Substitutions in a minibinder for a Rheinheimera baltica ComF family protein

The target was a ComF family protein from Rheinheimera baltica, possibly a single domain of it.

Target sequence: MHKPAFDTLLSVSYYKLPYQHWLQRWKFSHDLAAGDLLTQQLAAVVAQYQQQGGKLPDAILYVPMHRAKQRSRGFNPAEILAQQVAKQLKLPLLTVLYRPHQQQAQVGLSRKQRQRNLRKAFALSSQQPLPANVALVDDVVTTGATANTLCQLLRRHGVKHISLWTVAVTLFD

Starting binder sequence: MSSEEELEELWRRYIRRATKKVREFIEEVERGRPSPETSELFKLYDKPDEGRRVYVSRLTEALARLFEEYMEEKRRRRRRRRR

Backbone model:
Amino acid sequence: MHKPAFDTLLSVSYYKLPYQHWLQRWKFSHDLAAGDLLTQQLAAVVAQYQQQGGKLPDAILYVPMHRAKQRSRGFNPAEILAQQVAKQLKLPLLTVLYRPHQQQAQVGLSRKQRQRNLRKAFALSSQQPLPANVALVDDVVTTGATANTLCQLLRRHGVKHISLWTVAVTLFD
Amino acid sequence: MSSEEELEELWRRYIRRATKKVREFIEEVERGRPSPETSELFKLYDKPDEGRRVYVSRLTEALARLFEEYMEEKRRRRRRRRR
Repeated sequence: MHKPAFDTLLSVSYYKLPYQHWLQRWKFSHDLAAGDLLTQQLAAVVAQYQQQGGKLPDAILYVPMHRAKQRSRGFNPAEILAQQVAKQLKLPLLTVLYRPHQQQAQVGLSRKQRQRNLRKAFALSSQQPLPANVALVDDVVTTGATANTLCQLLRRHGVKHISLWTVAVTLFD
Repeated sequence: MSSEEELEELWRRYIRRATKKVREFIEEVERGRPSPETSELFKLYDKPDEGRRVYVSRLTEALARLFEEYMEEKRRRRRRRRR
């Protein structure tokens, strides 16, 4: 591979307290105040990145949540974050990424089967060309496996520059 | 008030204080002349990693003490309940 999966990562924090606690309250206790607190911080960090000379994307996407998990939780934190940041920056929000419903547990699969399943974990719902420069929003970035898969999908559809925007990261700690 | 309601009230008070503090920082930045302290919290540190750029803010540092006060009080109320 000649190019990293993403070009820029922008995070409010590492995955530590208090962010770990705020995320848990938001995601599992439906604490809207915690969600608003996190959303405001991500939007402010992105705005500061621009003020420091950082280049903003042409559009914003977010990591889709599996439909079963979204039914259980009631919302996708990545979507909420992306909606608010897109509104504040006045950038288009693209809702074209989704997870096909047939994602299965990977227990009992060979390594080759797991790799094949990961490549099919996501799809695009639109045939329209994607902008060359996009941001992909998620609430937490851990190993980067999900981000890598999504970035490869986006690059296959013409994207040239990908930024990850997140509230908390465990990579690089 | 029940023990569970008491802990939830403590959380609500904490989250209101944290939100106000964050909003004050953001308002300084939006006005275009943040204090040196606020500027440092939003300053992004470049951590080059295999041809990509990684930036993480320092907002955690400004909010850690307020969270620790909340956690200390939460622990104290749990001990009182058990006695």

Binding was never measured, and every structure and outcome here came from computational prediction.

1. Leu44→Arg/Tyr55→Glu scored below the starting design, our first reference. Binder Leu44, in a loop, had rested against target Leu10, Tyr49 and Gln52, while Tyr55, on the second strand, had covered target Thr8, Leu10 and Tyr49. Arg44 found no lasting partner, Glu55 lost its backbone pairing with target Leu9, and the binder shifted. Charged side chains probably suited this largely nonpolar patch poorly.

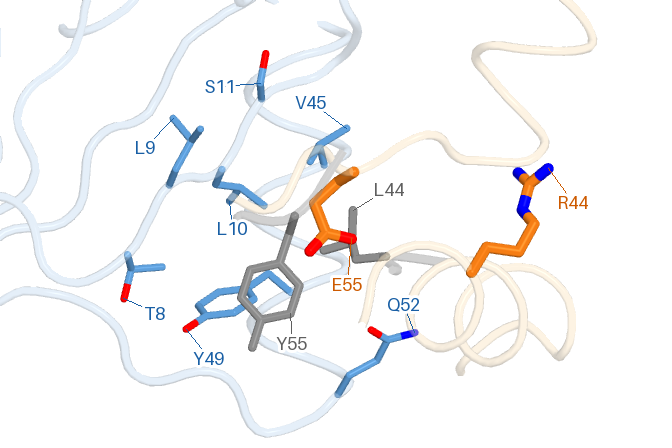
Tyr55→Glu and Leu44→Arg near target Leu10, Tyr49 and Gln52, with old side chains gray, new ones orange and target residues blue. Only one of the repeated predictions is pictured each time, with dashes for its possible hydrogen bonds; the text counts only contacts that most of the models share.

2. Tyr14→Leu/Val56→Phe gave a predicted loss. On the binder's first helix, Tyr14 had leaned on target Trp22 and hydrogen-bonded to it; leucine, with no polar group, only grazed it. On the second strand, Phe56 kept valine's contacts with target Ser13 and Tyr14 and added Ser11 and Val169. The missing hydrogen bond may have outweighed that extra reach, though crowding by the new ring was also possible.

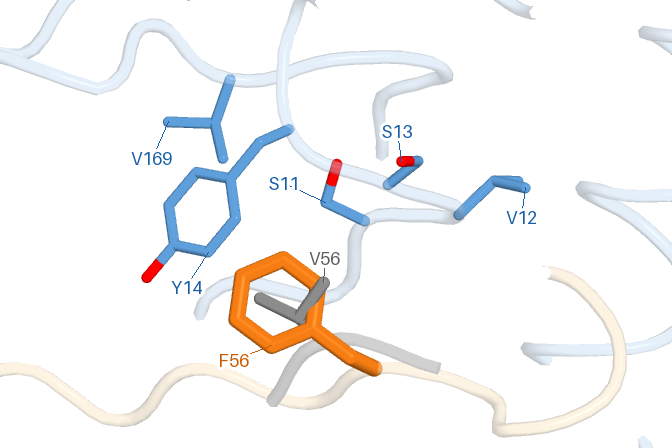
Val56→Phe beside target Ser11, Ser13, Tyr14 and Val169.

3. Phe42→Pro/Tyr55→His was predicted to be damaging. Phe42, on the binder's second helix, had lain against target Ala44 and Gln48, contacts that proline, a poor helix former, gave up. As the binder moved, His55 left target Thr8, Leu9, Leu10 and Tyr49, kept the backbone bond to Ser11, and met Val45 and Gln48. These new partners apparently did not replace what the original rings had supplied.

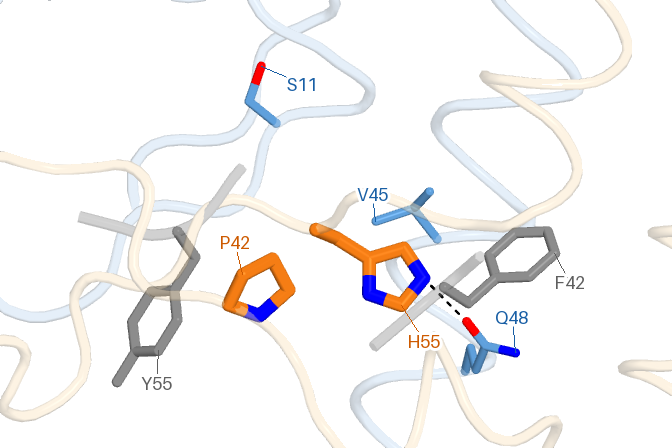
Tyr55→His and Phe42→Pro with target Ser11, Val45 and Gln48, the old binder superimposed on the new pose.

4. Asp46→His/Thr60→Ser scored above the reference and replaced it. Binder position 46, on the first strand, had no persistent contact with the target before or after. On the third helix, Ser60 stayed against target Tyr19 but lacked threonine's hydrogen bond to target Ser13. That bond thus seemed dispensable, but the contacts did not explain the gain.

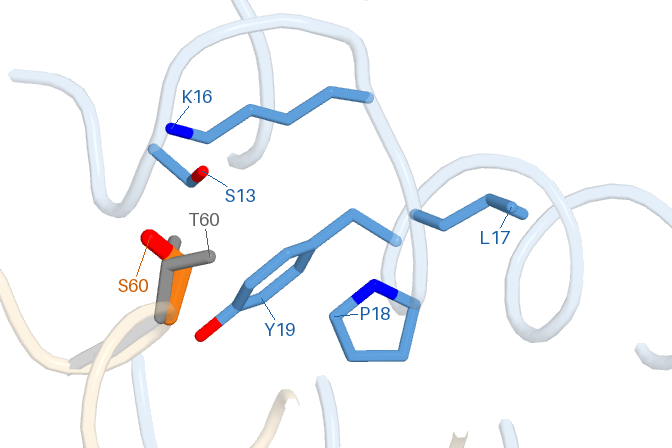
Thr60→Ser among target Ser13, Leu17, Pro18 and Tyr19.

5. Gly51→Leu/Tyr55→Val brought a large predicted loss. The binder's loop residue Gly51 had brushed target Pro4 and Asp7, and leucine engaged neither. Val55 merely skimmed target Ser11, losing both the ring's contacts and the backbone pairing. Valine normally suits strands, so it may have been too small here, or the loop may have needed glycine's flexibility.

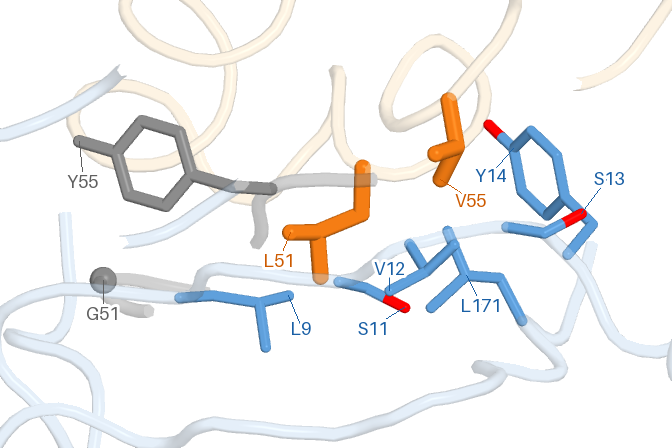
Tyr55→Val and Gly51→Leu with target Leu9, Ser11 and Tyr14, the old binder overlaid on the new pose.

6. Tyr14→His/Pro48→Tyr was predicted to be advantageous and became the reference, carrying His46 and Ser60 with it. Unlike the earlier leucine, binder His14 preserved the hydrogen bond to target Trp22, suggesting that a polar group mattered more than tyrosine's bulk. Nearby, binder Trp11 gained contact with target Ala34, and Ile15 with Ala34 and Leu37. Position 48 stayed clear of the target, though removing proline might have eased the binder's first strand. Either substitution could have produced the gain.

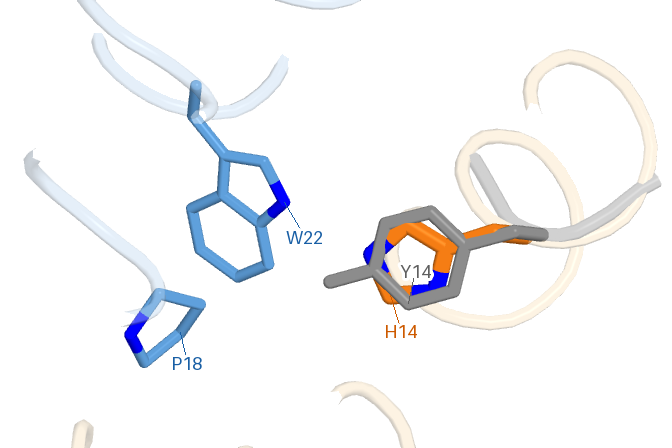
Tyr14→His next to target Pro18 and Trp22.

7. Asp49→Gly/Tyr55→Glu fell far below the reference. Asp49, on the binder's first strand, had touched target Phe172, and glycine left no side chain to do so. Glu55 retained only a glancing contact with target Ser11. The binder shifted, and its first helix lost the newly acquired contacts with target Ala34 and Leu37. Loosening both strands together plausibly unsettled the whole interface.

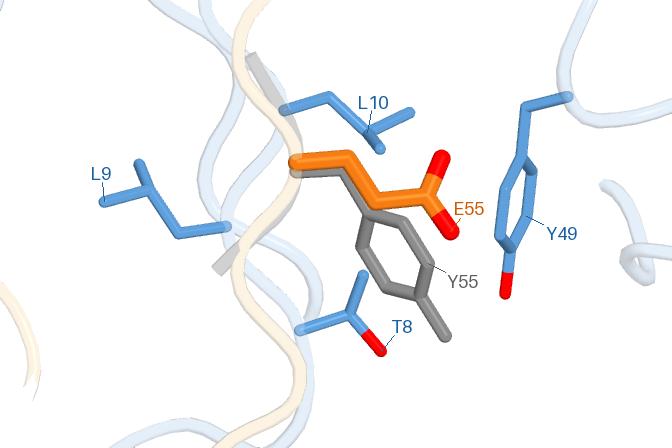
Tyr55→Glu facing target Thr8, Leu9, Leu10 and Tyr49.

8. Trp11→Tyr/Tyr55→Glu was predicted to be severely damaging, and the binder could not be placed reliably. Trp11, on its first helix, had nestled among target His21, Trp22, Arg25, Asp31 and Ala34 and hydrogen-bonded to Asp31. Tyrosine's smaller ring might not have filled that site, but Glu55 had already appeared in losing designs, so its own share remained unknown.

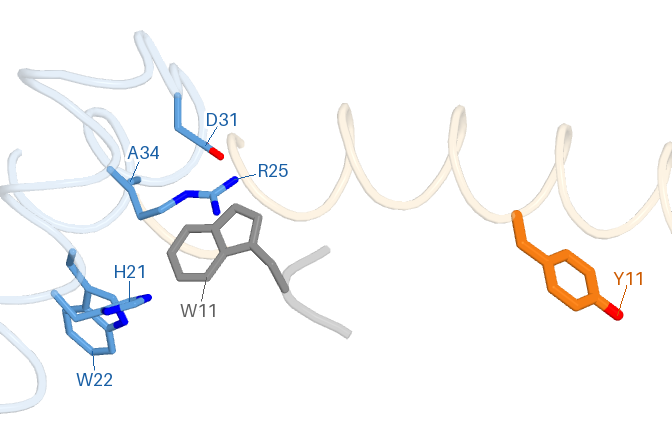
Trp11→Tyr with target His21, Trp22, Arg25, Asp31 and Ala34, the variant superimposed on the reference pose.

9. Leu41→Phe/Phe42→Asp produced a predicted loss. On the binder's second helix, Leu41 had made no regular contact, whereas Phe41 reached target Leu10, Val45, Gln48 and Tyr49. Asp42 abandoned target Ala44, Gln48 and Gln52 and hydrogen-bonded to target Tyr14 instead. Binder Ile15 also lost target Ala33, Ala34 and Leu37, so the new ring's contacts seemed to come at a cost elsewhere.

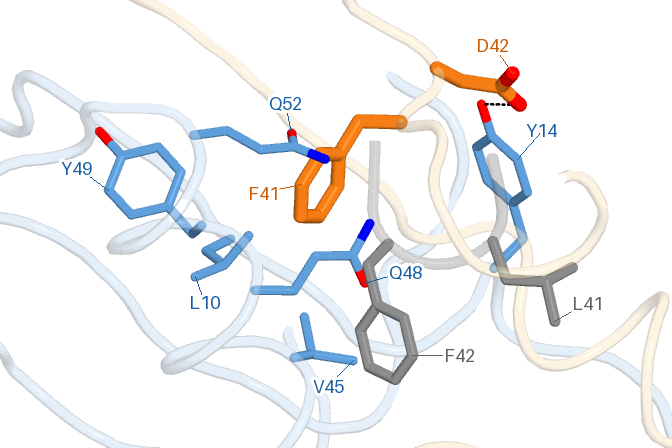
Phe42→Asp and Leu41→Phe with target Leu10, Tyr14, Val45, Gln48 and Tyr49, the old binder overlaid on the new pose.

10. Leu41→Phe/Leu44→Arg scored below the reference. This time binder Phe41 did not settle on the target, so its earlier contacts evidently depended on context. Arg44 again surrendered leucine's hold on target Leu10 and Tyr49, and binder Phe42 lost its backbone hydrogen bond to target Gln52. Both designs containing Arg44 therefore pointed to a preference for a nonpolar side chain there.

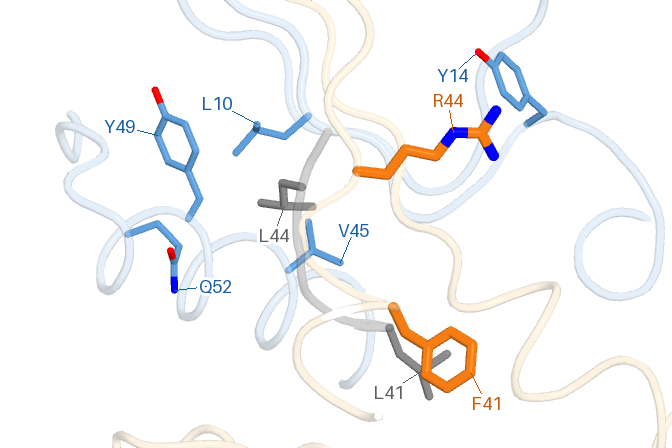
Leu44→Arg and Leu41→Phe near target Leu10, Val45, Tyr49 and Gln52.

11. Glu30→Leu/Leu63→Met was predicted to be damaging. Glu30, on the binder's first helix, had only brushed target Gln88, and leucine found nothing to hold. On the third helix, Met63 lay against target Trp22 as leucine had. Farther away, binder Arg12 lost its salt bridge to target Asp31, while Trp11 lost target Ala34 and Ile15 lost target Leu37. The local contacts offered no clear cause.

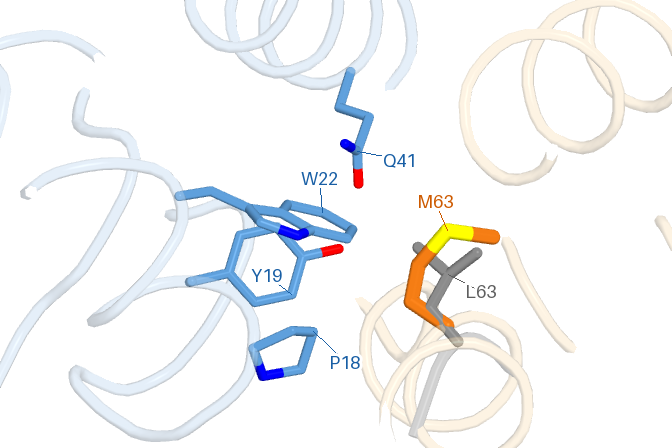
Leu63→Met among target Pro18, Tyr19, Trp22 and Gln41.

12. For Phe42→Asp/Tyr55→Glu, the predicted loss was large. Binder Asp42 kept just a faint contact with target Gln52, Glu55 disengaged altogether, and the binder moved. Carboxylates are costly to bury, and they probably made poor replacements for rings that had covered target Ala44, Leu10 and Tyr49.

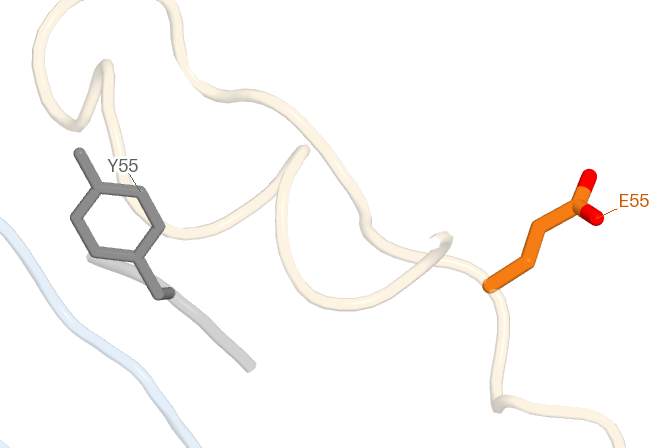
Tyr55→Glu, with the old binder superimposed on the new pose and no target residue near enough to draw.

13. Lys43→Leu/Ser57→Asn scored far below the reference. Binder Leu43, in a loop where lysine had scarcely reached target Gln52, now met target Ala44, Val45 and Gln48. However, Ser57, just past the second strand, had hydrogen-bonded to the backbone of target Ser11 and Val12, and asparagine lost those bonds, perhaps through its greater bulk. The binder shifted, pulling its Trp11 off target His21 and Trp22 and its Glu8 off target Arg25.

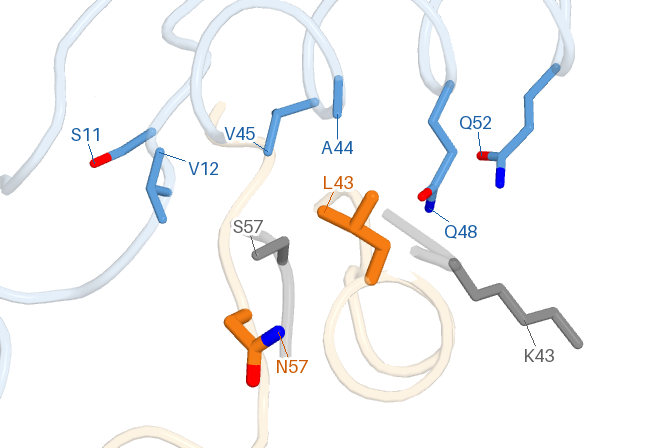
Ser57→Asn and Lys43→Leu with target Ser11, Val12, Ala44, Val45 and Gln48.

14. Phe42→Asp/Arg53→Pro was predicted to be strongly damaging. Arg53, on the binder's second strand, had formed backbone hydrogen bonds with target Asp7 and Leu9. Pro53 touched target Thr8 and kept the Leu9 bond but lost the one to Asp7, as might be expected of a residue lacking an amide hydrogen. Asp42 again failed to replace phenylalanine's contacts, and the binder changed position.

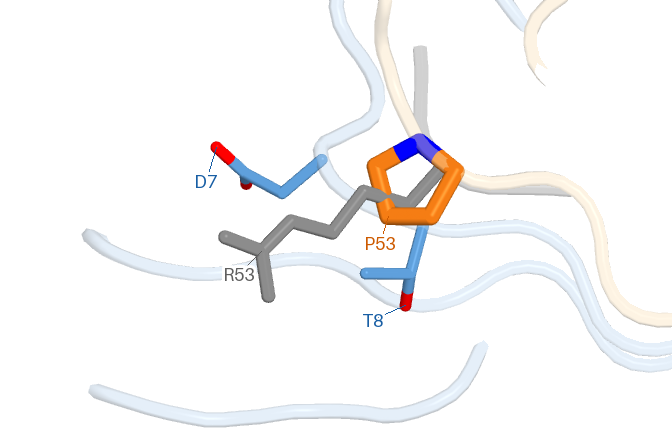
Arg53→Pro alongside target Asp7 and Thr8.

15. Arg12→Glu/Gly51→Ala led to a large predicted loss, with no dependable placement of the binder. Arg12, on its first helix, had formed a salt bridge with target Asp31, which glutamate would be expected to repel. Alanine also removed the loop glycine near target Pro4, as leucine had in design 5, so charge reversal and a stiffer loop were both plausible causes.

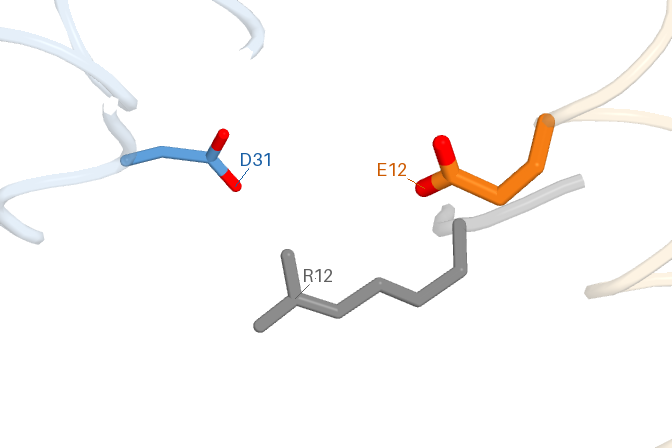
Arg12→Glu with target Asp31, the variant overlaid on the reference pose.

The best overall was design 6, which carried Tyr14→His/Asp46→His/Pro48→Tyr/Thr60→Ser. It scored far above the start, and its interface was predicted with confidence.

Final binder sequence: MSSEEELEELWRRHIRRATKKVREFIEEVERGRPSPETSELFKLYHKYDEGRRVYVSRLSEALARLFEEYMEEKRRRRRRRRR

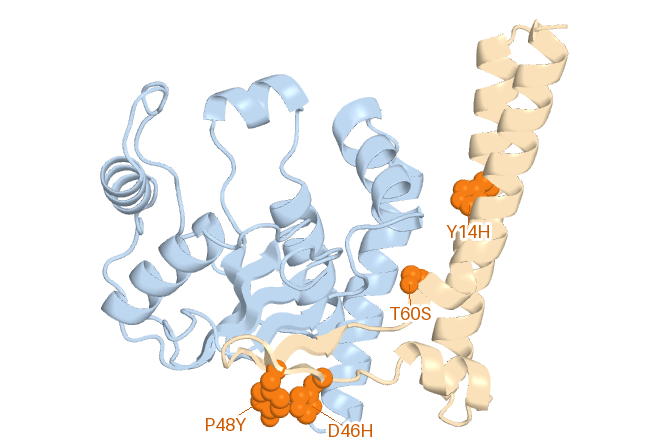
The final complex, with the target pale blue, the binder pale orange and side chains that differ from the start as orange spheres.

Because substitutions came in pairs, the lessons for single positions remained inferences. The predictions favored a binder strand paired with the target's backbone from Asp7 to Ser11, with a free amide hydrogen at binder position 53, tyrosine at 55 and a small serine at 57. Beside it, they favored an aromatic ring at binder position 42, against target Ala44 and Gln48, and a nonpolar Leu44 against target Leu10 and Tyr49.

On the binder's first helix, they favored Trp11 near target Trp22, a hydrogen-bonding ring at 14, and complementary charges, with Glu8 facing target Arg25 and Arg12 facing target Asp31. Nonpolar binder residues Ile15, Val22, Ile26, Leu59, Leu63 and Phe67 completed the modelled interface, though only Leu63 was varied.

The predictions disfavored designs with charge at binder positions 42, 44 or 55, proline at 42 or 53, an acid at 12, or a replacement for Gly51. Every design that replaced Tyr55 scored below its reference, and new contacts repeatedly failed to make up for lost ones.